# Fitting an antibody to the acidic face of acyl carrier protein

A surface crowded with aspartates and glutamates is awkward to bind. Carboxylates are comfortable in water, and a partner that covers them must repay the lost hydration while also fitting the hydrophobic side chains between them. Acyl carrier protein posed this problem for a series of antibody Fv mutants. All structures and outcomes here were computed predictions, untested by experiment.

Target sequence: MSENEIIERLEKIVRPYVQREDGLNDFKEETDFLKDLEINSANLVDVILDVEDEFNIEIDNTSMEGMLTVGDAKEIIQRKMGTH

Starting Fv: VH: QVQLVESGGGVVRPGRSLRLSCAASGFTLSRGSMNWVRQAPGKGLEWVAYIGRRPSLKYYRDSVKGRFTISRDDSKNTLYLQMNSLRTEDTAVYYCARLRSGRFLLWDPDLNVYVWGLGTTVTVSS VL: DIVMTQSPLSLSVTPGEPASISCRSSQSLVGNEGTSKLDWYLQKPGHSPQLLIYLGSNRFSGVPDRFSGSGSGTEYTLKISRVEAEDVGVYYCMQRWNRRRTFGQGTKLEIK

Predicted structure:
């Protein structure tokens, strides 16, 4: 799965939780879930659950705590996925 | 206290339809993915369908794709399998199940549920 | 689809003796971090399946420590160090590499 496809799916996942919609205008690896999108920290758990479901992966607590940006999420997804 | 109970099985002729229900108690069904798995008489386990947390995320085994529809009613905490155009090879005990590992069990008990239902029998015969 | 092949398909064991069940997959089930996406289930006579081992080697809550899982790549093993009468049933491996889950054919364990 390409990096672009991962980021496209991430945007769809986070969109329902975004409080600052302007942050979606330039959705990229540097985009911060809390600062740029203003996703409620309690809803970040829901983002993680939706990521696990979308990509068929299990995100451990350590990875979850380090998932601050779209780039962080992409790297976690790539690492957790079973690619050839 | 955690339980899945299937219903709606029965004996039907080929080409007919059945809808299976799976009622969940003791946990919230919609917080995790769900599966239907079947077992023909004297045979092994065979996965049938998957529905994700987001209900648009659905997958089917090839032999049932286009005939079966998995769905969920969150207000009733109930999973469904609509089975159309039934064939004799669909004869089986049908289980609903939550099959995820407990990797996020430490902080959410609703997602720390590994459970299979009791099963409901579907017999398709002429 | 990923084909899962179990061996043996039937096993007769004297109580107190060890048992070993093999599972081979048609492709690697090991992800980028070395995690094996393979689970083991037991279906006791007249019951629905129950989880024994998840992600290759992790024992599920309440499963006795006489059960262990090992293996990597395409070859996996479930071991029972000392078989008890309650261990009777059919054992299945299942891949969770993708959502289109597939199971092995099952291994029937009986007491001799």
């Amino acid at each position: 799965m390409s990096e672009n496809e991962i980021i496209e799916r991430l945007e769809k996942i986070v969109r329902p939780y975004v409080q600052r919609e302007d942050g979606l205008n330039d959705f990229k690896e540097e985009t911060d879930f809390l600062k740029d999108l203003e996703i409620n920290s309690a809803n970040l758990v829901d983002v993680i659950l939706d990521v696990e479901d979308e990509f068929n992966i299990e995100i451990d607590n350590t990875s979850m705590e380090g998932m601050l940006t779209v780039g962080d999420a992409k790297e976690i997804i790539q690492r957790k996925m079973g690619t050839h | 206290q955690v339980q899945l109970v299937e219903s709606g099985g029965g004996v039907v002729r080929p080409g007919r339809s059945l809808r299976l229900s799976c009622a969940a108690s003791g946990f919230t069904l919609s917080r995790g993915s769900m599966n239907w798995v079947r077992q023909a008489p004297g045979k092994g386990l065979e996965w049938v369908a998957y529905i994700g947390r987001r209900p648009s995320l659905k997958y089917y085994r090839d032999s049932v794709k286009g005939r079966f529809t998995i769905s969920r009613d969150d207000s009733k905490n109930t999973l469904y399998l609509q089975m159309n155009s039934l064939r004799t090879e669909d004869t089986a005990v049908y289980y609903c199940a939550r099959l995820r590992s407990g990797r996020f069990l430490l902080w959410d008990p609703d997602l720390n549920v590994y459970v299979w239902g009791l099963g409901t029998t579907v017999t398709v015969s002429s | 689809d990923i084909v899962m092949t179990q061996s043996p398909l039937s096993l007769s064991v004297t109580p107190g003796e060890p048992a070993s069940i093999s599972c081979r997959s048609s492709q690697s089930l090991v992800g980028n971090e070395g995690t094996s996406k393979l689970d083991w289930y037991l279906q006791k006579p007249g019951h629905s399946p129950q989880l024994l081992i998840y992600l290759g080697s992790n024992r599920f809550s309440g499963v006795p420590d006489r059960f262990s899982g090992s293996g990597s790549g395409t070859e996996y093993t479930l071991k029972i160090s000392r078989v008890e009468a309650e261990d009777v049933g059919v054992y299945y491996c299942m891949q969770r590499w993708n959502r289109r889950r597939t199971f092995g054919q099952g291994t029937k364990l009986e007491i001799k």

The prefixes H: and L: mark the antibody's heavy and light chains, and unprefixed residues belong to the target. Numbering is sequential along each chain. The starting Fv served as the first lead.

## H:R100G

H:Arg100, in CDR-H3, hydrogen-bonded to the backbone of Ile57. Replacing it with glycine produced looser predicted binding than the current lead. No reliable pose emerged, but lost positive charge or added loop flexibility may have been responsible.

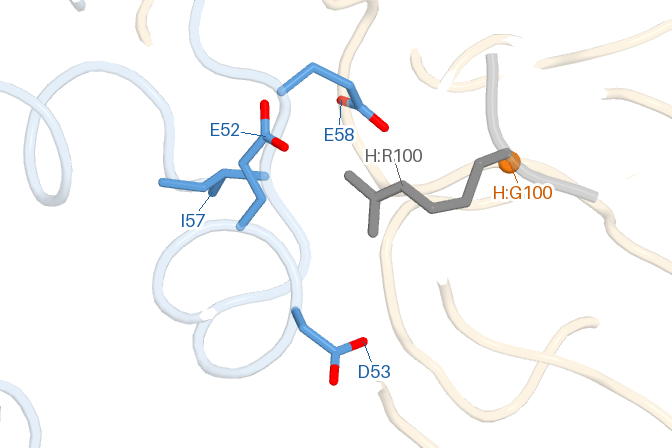
H:R100G laid onto the lead's pose, with the old residue gray, the new one orange, and target residues Glu52, Asp53, Ile57 and Glu58 blue. Each close-up shows one of several predicted models, with close polar atoms joined by dashes; the text goes by what most predictions agree on, which may be fewer bonds.

## H:R53Y and L:R101T

In CDR-H2, H:Arg53 formed salt bridges with Asp46 and Asp50 and lay against Leu49 and Asp53. L:Arg101, in CDR-L3, only grazed Asn56. In this mutant, the modelled interaction was disfavoured. Its pose was too uncertain to read. Losing the salt bridges was a plausible cause, though neither substitution was tested alone.

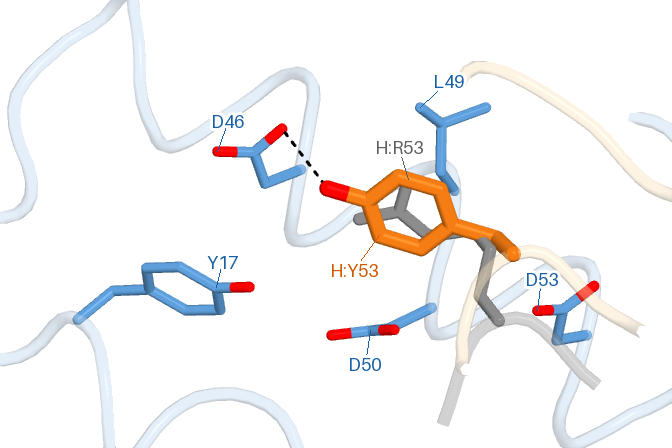
H:R53Y with Tyr17, Asp46, Leu49, Asp50 and Asp53.

## H:G52P and H:S101R

H:Gly52 in CDR-H2 brushed Asp53, and H:Ser101 in CDR-H3 just reached Glu58. Carrying both substitutions, the binder roughly matched the current lead in predicted affinity, so neither was kept.

The proline packed against Asp53, H:Arg101 formed a salt bridge with Glu52, and H:Arg53 gained hydrogen bonds to Tyr17 and the Asp46 backbone. H:Leu57 lost its contact with Asp53, which, along with desolvation, may have offset the gains.

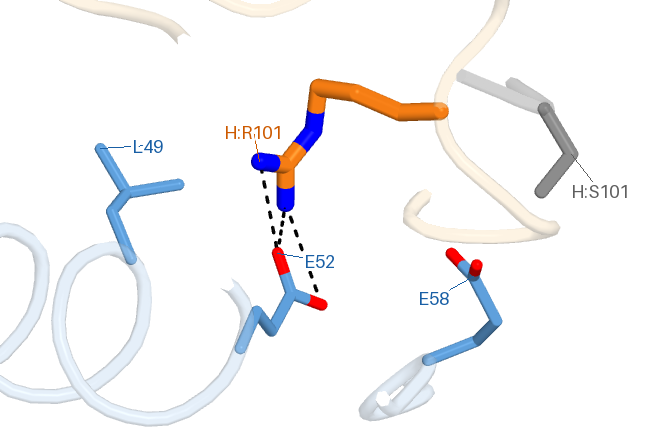
H:S101R with Leu49, Glu52 and Glu58.

## H:R100D

This substitution reversed the charge of the arginine that bonded to the Ile57 backbone. With H:R100D, predicted binding weakened. The complex could not be modelled with confidence, but nearby Glu52 and Glu58 probably repelled the new carboxylate.

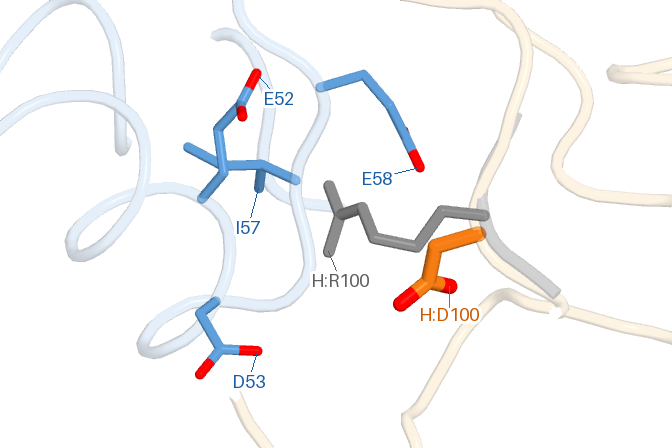
H:R100D laid onto the lead's pose, near Glu52, Asp53, Ile57 and Glu58.

## H:S101M and L:R101G

Both original residues made only marginal contact, H:Ser101 with Glu58 and L:Arg101 with Asn56. Following these substitutions, the complex was predicted to be less stable. Such light contacts did not explain the drop, and there was no dependable pose to help apportion it.

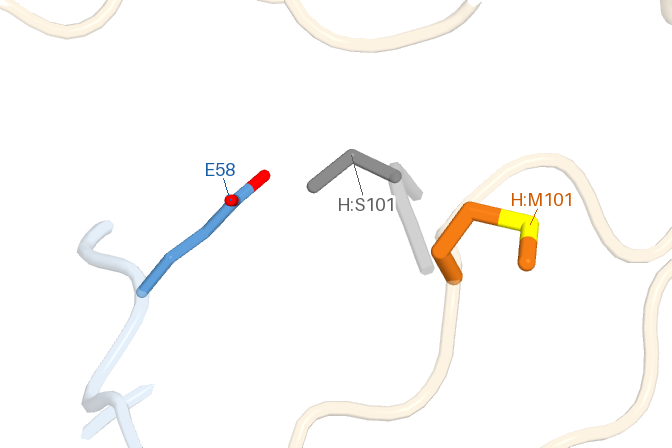
H:S101M beside Glu58.

## L:R99H

L:Arg99, in CDR-L3, hydrogen-bonded to the backbones of Asp53 and Glu54 and rested against Asn56. Histidine here produced far tighter predicted binding, and this mutant became the current lead.

L:His99 kept the Asp53 bond and Asn56 packing but gave up Glu54, while L:Arg101 gained a hydrogen bond to Asn56. The compact ring may have relieved crowding and repulsion in an arginine-rich loop, letting that neighbour settle.

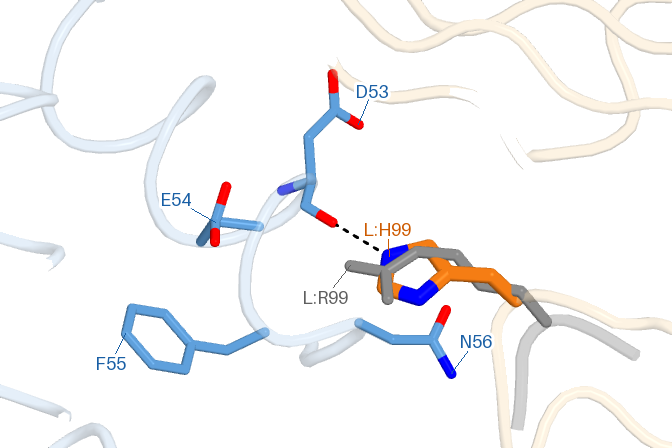
L:R99H with Asp53, Glu54, Phe55 and Asn56.

## H:R31Y and H:L111Y

H:Arg31 in CDR-H1 skimmed Leu49, while H:Leu111 in CDR-H3 packed against it. In the double mutant, the modelled interaction was favoured, and both tyrosines joined L:His99 in the lead.

H:Tyr111 covered Val45 as well as Leu49, whereas H:Tyr31 stayed peripheral. L:Lys37 lost its bond to the Asn56 backbone, and L:Trp97 its contact with Thr83. Broader hydrophobic cover was a likely benefit, but the two substitutions' contributions could not be separated.

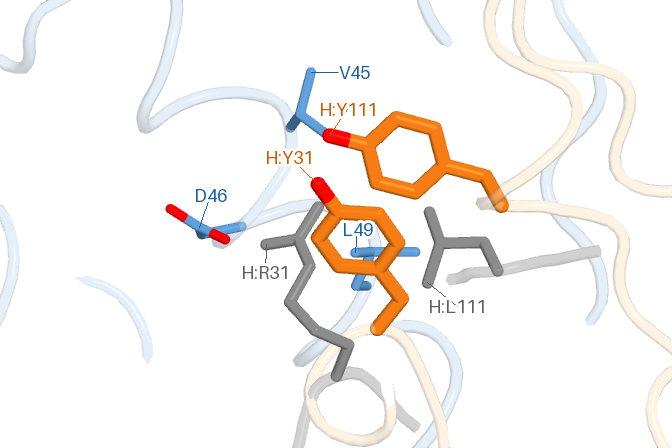
H:L111Y and H:R31Y with Val45, Asp46 and Leu49.

## L:G31N

L:Gly31, in CDR-L1, made glancing contact with Met81 and Gly82. Carrying asparagine, the binder formed a stronger predicted interaction than the current lead, and the substitution was retained.

L:Asn31 packed against Lys80 and hydrogen-bonded to its backbone. L:Glu33 gained a backbone bond with Arg79, L:Lys37 recovered Asn56 and H:Arg103 reached Asp60, although H:Phe104 left Glu52. The C-terminal end of a helix exposes carbonyls, which probably suited the new amide.

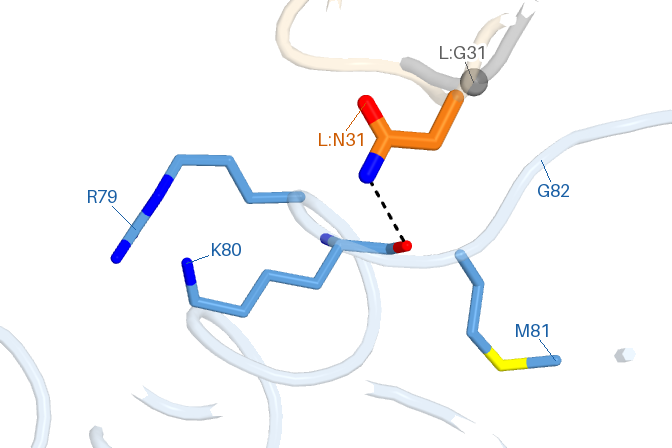
L:G31N with Arg79, Lys80, Met81 and Gly82.

## H:R103Y

H:Arg103, in CDR-H3, lay across Glu58 and Asp60. With tyrosine, predicted binding held steady, leaving the lead unchanged.

The ring kept both contacts and added Ile59, while H:Phe104 engaged Glu52 and the Ile59 backbone. Packing was lost between H:Arg53 and Asp53 and between L:Arg96 and Glu58, suggesting an even trade.

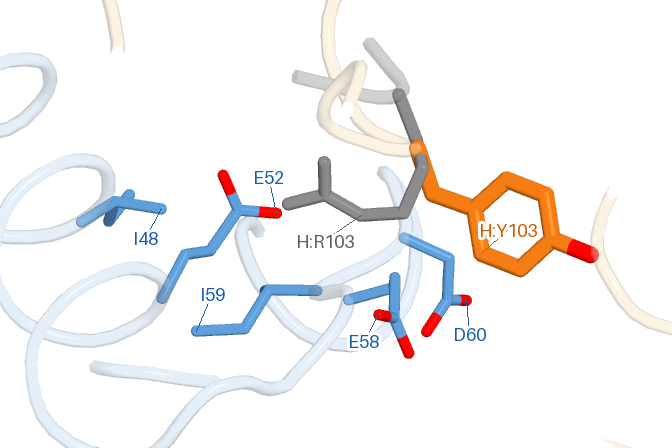
H:R103Y with Ile48, Glu52, Glu58, Ile59 and Asp60.

## H:R103M

Methionine offered an uncharged, flexible replacement for the same arginine over Glu58 and Asp60. Following H:R103M, the modelled complex was about equally stable, and the lead stood.

H:Met103 touched only Asp60, and H:Phe104 gained a backbone bond with Ile59. The arginine had formed no salt bridge, which may explain why its charge was dispensable.

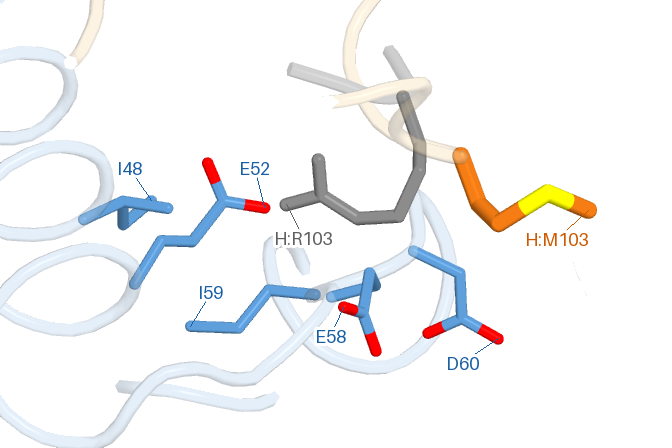
H:R103M with Ile48, Glu52, Glu58, Ile59 and Asp60.

## H:S33I and L:R101M

H:Ser33, in CDR-H1, scarcely reached Asp53, while L:Arg101 hydrogen-bonded to Asn56. Together, these substitutions produced far looser predicted binding than the current lead.

H:Ile33 pressed against Asp53, and L:Met101 found no lasting partner. L:Asn98 gained a backbone bond to Asn56, but H:Arg100 lost the salt bridge it had by then formed with Glu52. Covering a carboxylate with hydrocarbon, removing L:Arg101, or both could have caused the decline.

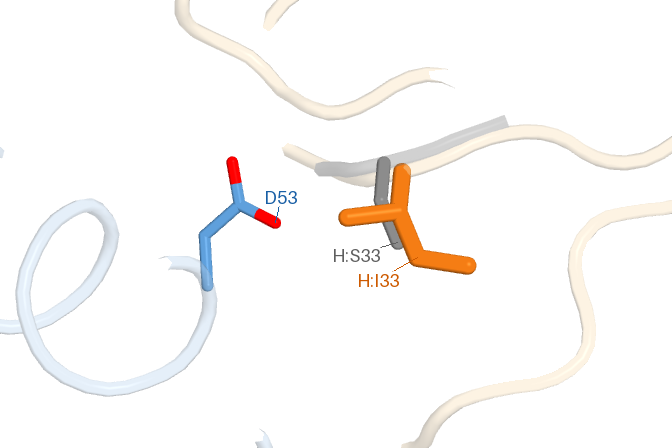
H:S33I beside Asp53.

## L:V30Q and L:E33D

In CDR-L1, L:Val30 had no persistent target contact, whereas L:Glu33 formed salt bridges with Arg79 and Lys80. In this mutant, the computed interaction was disfavoured.

L:Asp33 kept its packing and backbone bond with Arg79 but bridged only to Lys80. L:Gln30 grazed Gly82, and H:Arg53 lost its packing against Asp53. Aspartate's shorter reach was a plausible cause, though the glutamine may have contributed.

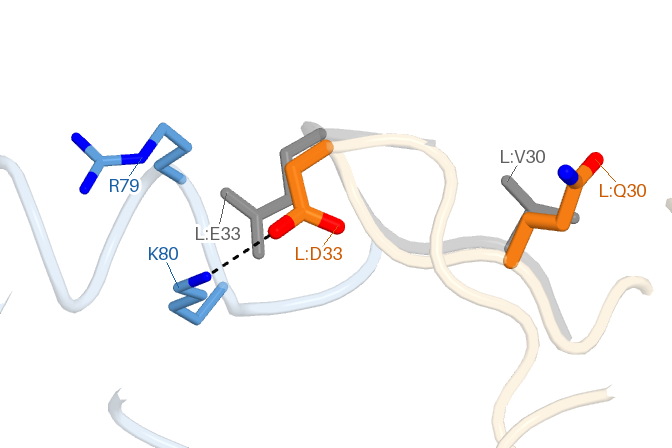
L:E33D and L:V30Q with Arg79 and Lys80.

## H:R103H

Histidine put a shorter side chain where H:Arg103 met Glu58 and Asp60. Carrying it, the binder about matched the current lead in predicted affinity, and arginine stayed.

H:His103 made no consistent contact, while H:Phe104 settled against Glu52 and Asp60. The side chain at H:103 evidently seemed to contribute little.

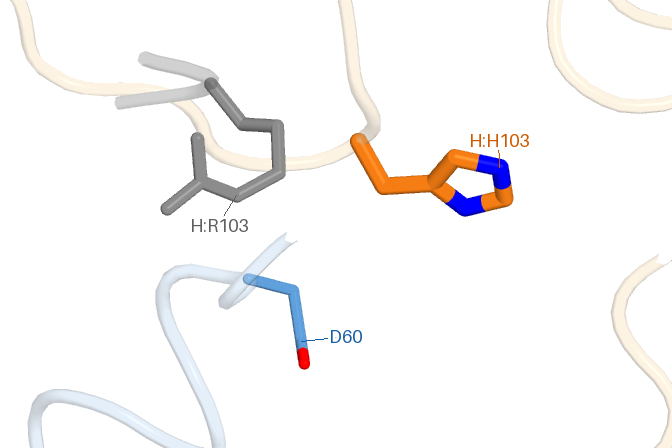
H:R103H near Asp60, with the lead laid onto the mutant's pose.

## H:S33H

H:Ser33, at the fringe of Asp53, was now changed alone. With histidine, predicted binding held steady, and the lead kept its serine.

The ring also only brushed Asp53. H:Tyr50 lost its hydrogen bond to Asp53 and H:Arg103 its contact with Asp60, at no apparent cost. Larger size alone therefore seemed tolerable here.

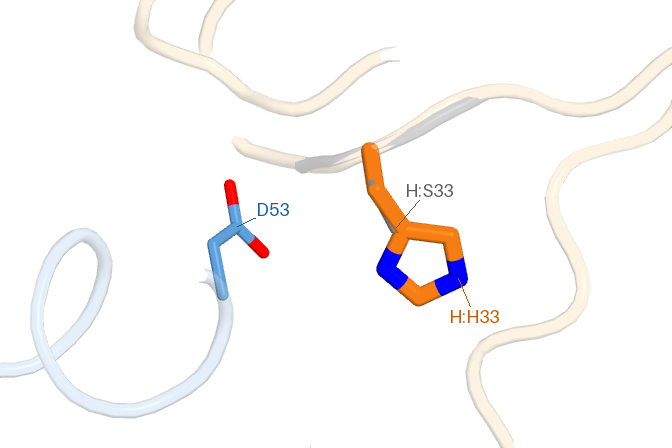
H:S33H beside Asp53.

## H:R100K

In the current lead, H:Arg100 packed against Glu52 and Glu58 and formed a salt bridge with Glu52. Following the change to lysine, the modelled complex was about equally stable, so the lead was retained.

H:Lys100 held no regular contact, H:Leu105 reached Met64, and L:Arg96 lost its packing against Glu58. Since glycine and aspartate had fared worse in the starting design, positive charge may have mattered more than any particular bond.

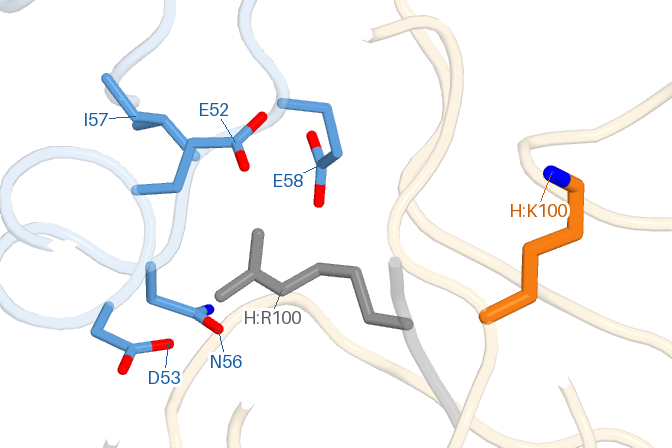
H:R100K with Glu52, Asp53, Asn56, Ile57 and Glu58.

## What the target wanted

The best design combined H:R31Y, H:L111Y, L:G31N and L:R99H. It was predicted to bind far better than the start, with a confidently modelled interface.

Final Fv: VH: QVQLVESGGGVVRPGRSLRLSCAASGFTLSYGSMNWVRQAPGKGLEWVAYIGRRPSLKYYRDSVKGRFTISRDDSKNTLYLQMNSLRTEDTAVYYCARLRSGRFLLWDPDYNVYVWGLGTTVTVSS VL: DIVMTQSPLSLSVTPGEPASISCRSSQSLVNNEGTSKLDWYLQKPGHSPQLLIYLGSNRFSGVPDRFSGSGSGTEYTLKISRVEAEDVGVYYCMQRWNHRRTFGQGTKLEIK

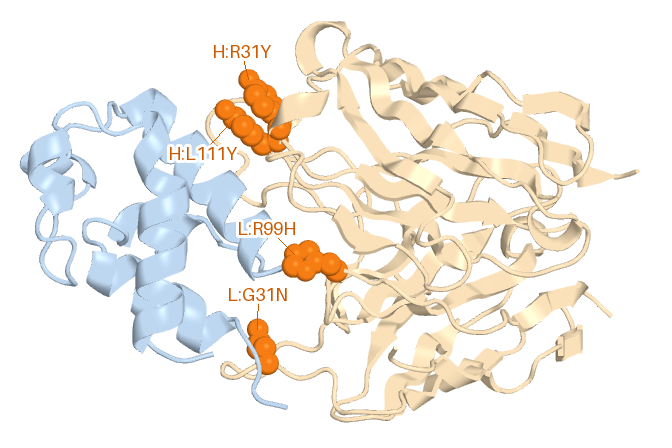
The whole final complex, with the target pale blue, the binder pale orange and the substituted side chains as orange spheres.

The predictions favoured positive charge in particular places: H:Arg53 facing Asp46 and Asp50, arginine or lysine at H:100 near Glu52, and L:Lys37 and L:Arg96 beside Glu58. Arginine was not always preferred, since H:103 accepted tyrosine, methionine or histidine, and L:99 did much better with histidine.

The hydrophobic patch of Val45, Ile48, Leu49 and Met64 suited the aromatics H:Phe104, H:Trp107 and H:Tyr111. Exposed backbone suited compact hydrogen-bond donors, with L:His99 at Asp53 and L:Asn31 and L:Asn32 at the end of the last helix. There, basic Arg79 and Lys80 paired with L:Glu33, an acid long enough to reach both.

The predictions argued against glycine or aspartate at H:100. Less directly, because the evidence came from double mutants, they discouraged replacing H:Arg53, shortening L:Glu33, placing isoleucine at H:33 or removing L:Arg101. Every mutant lacking that last arginine fell behind its lead.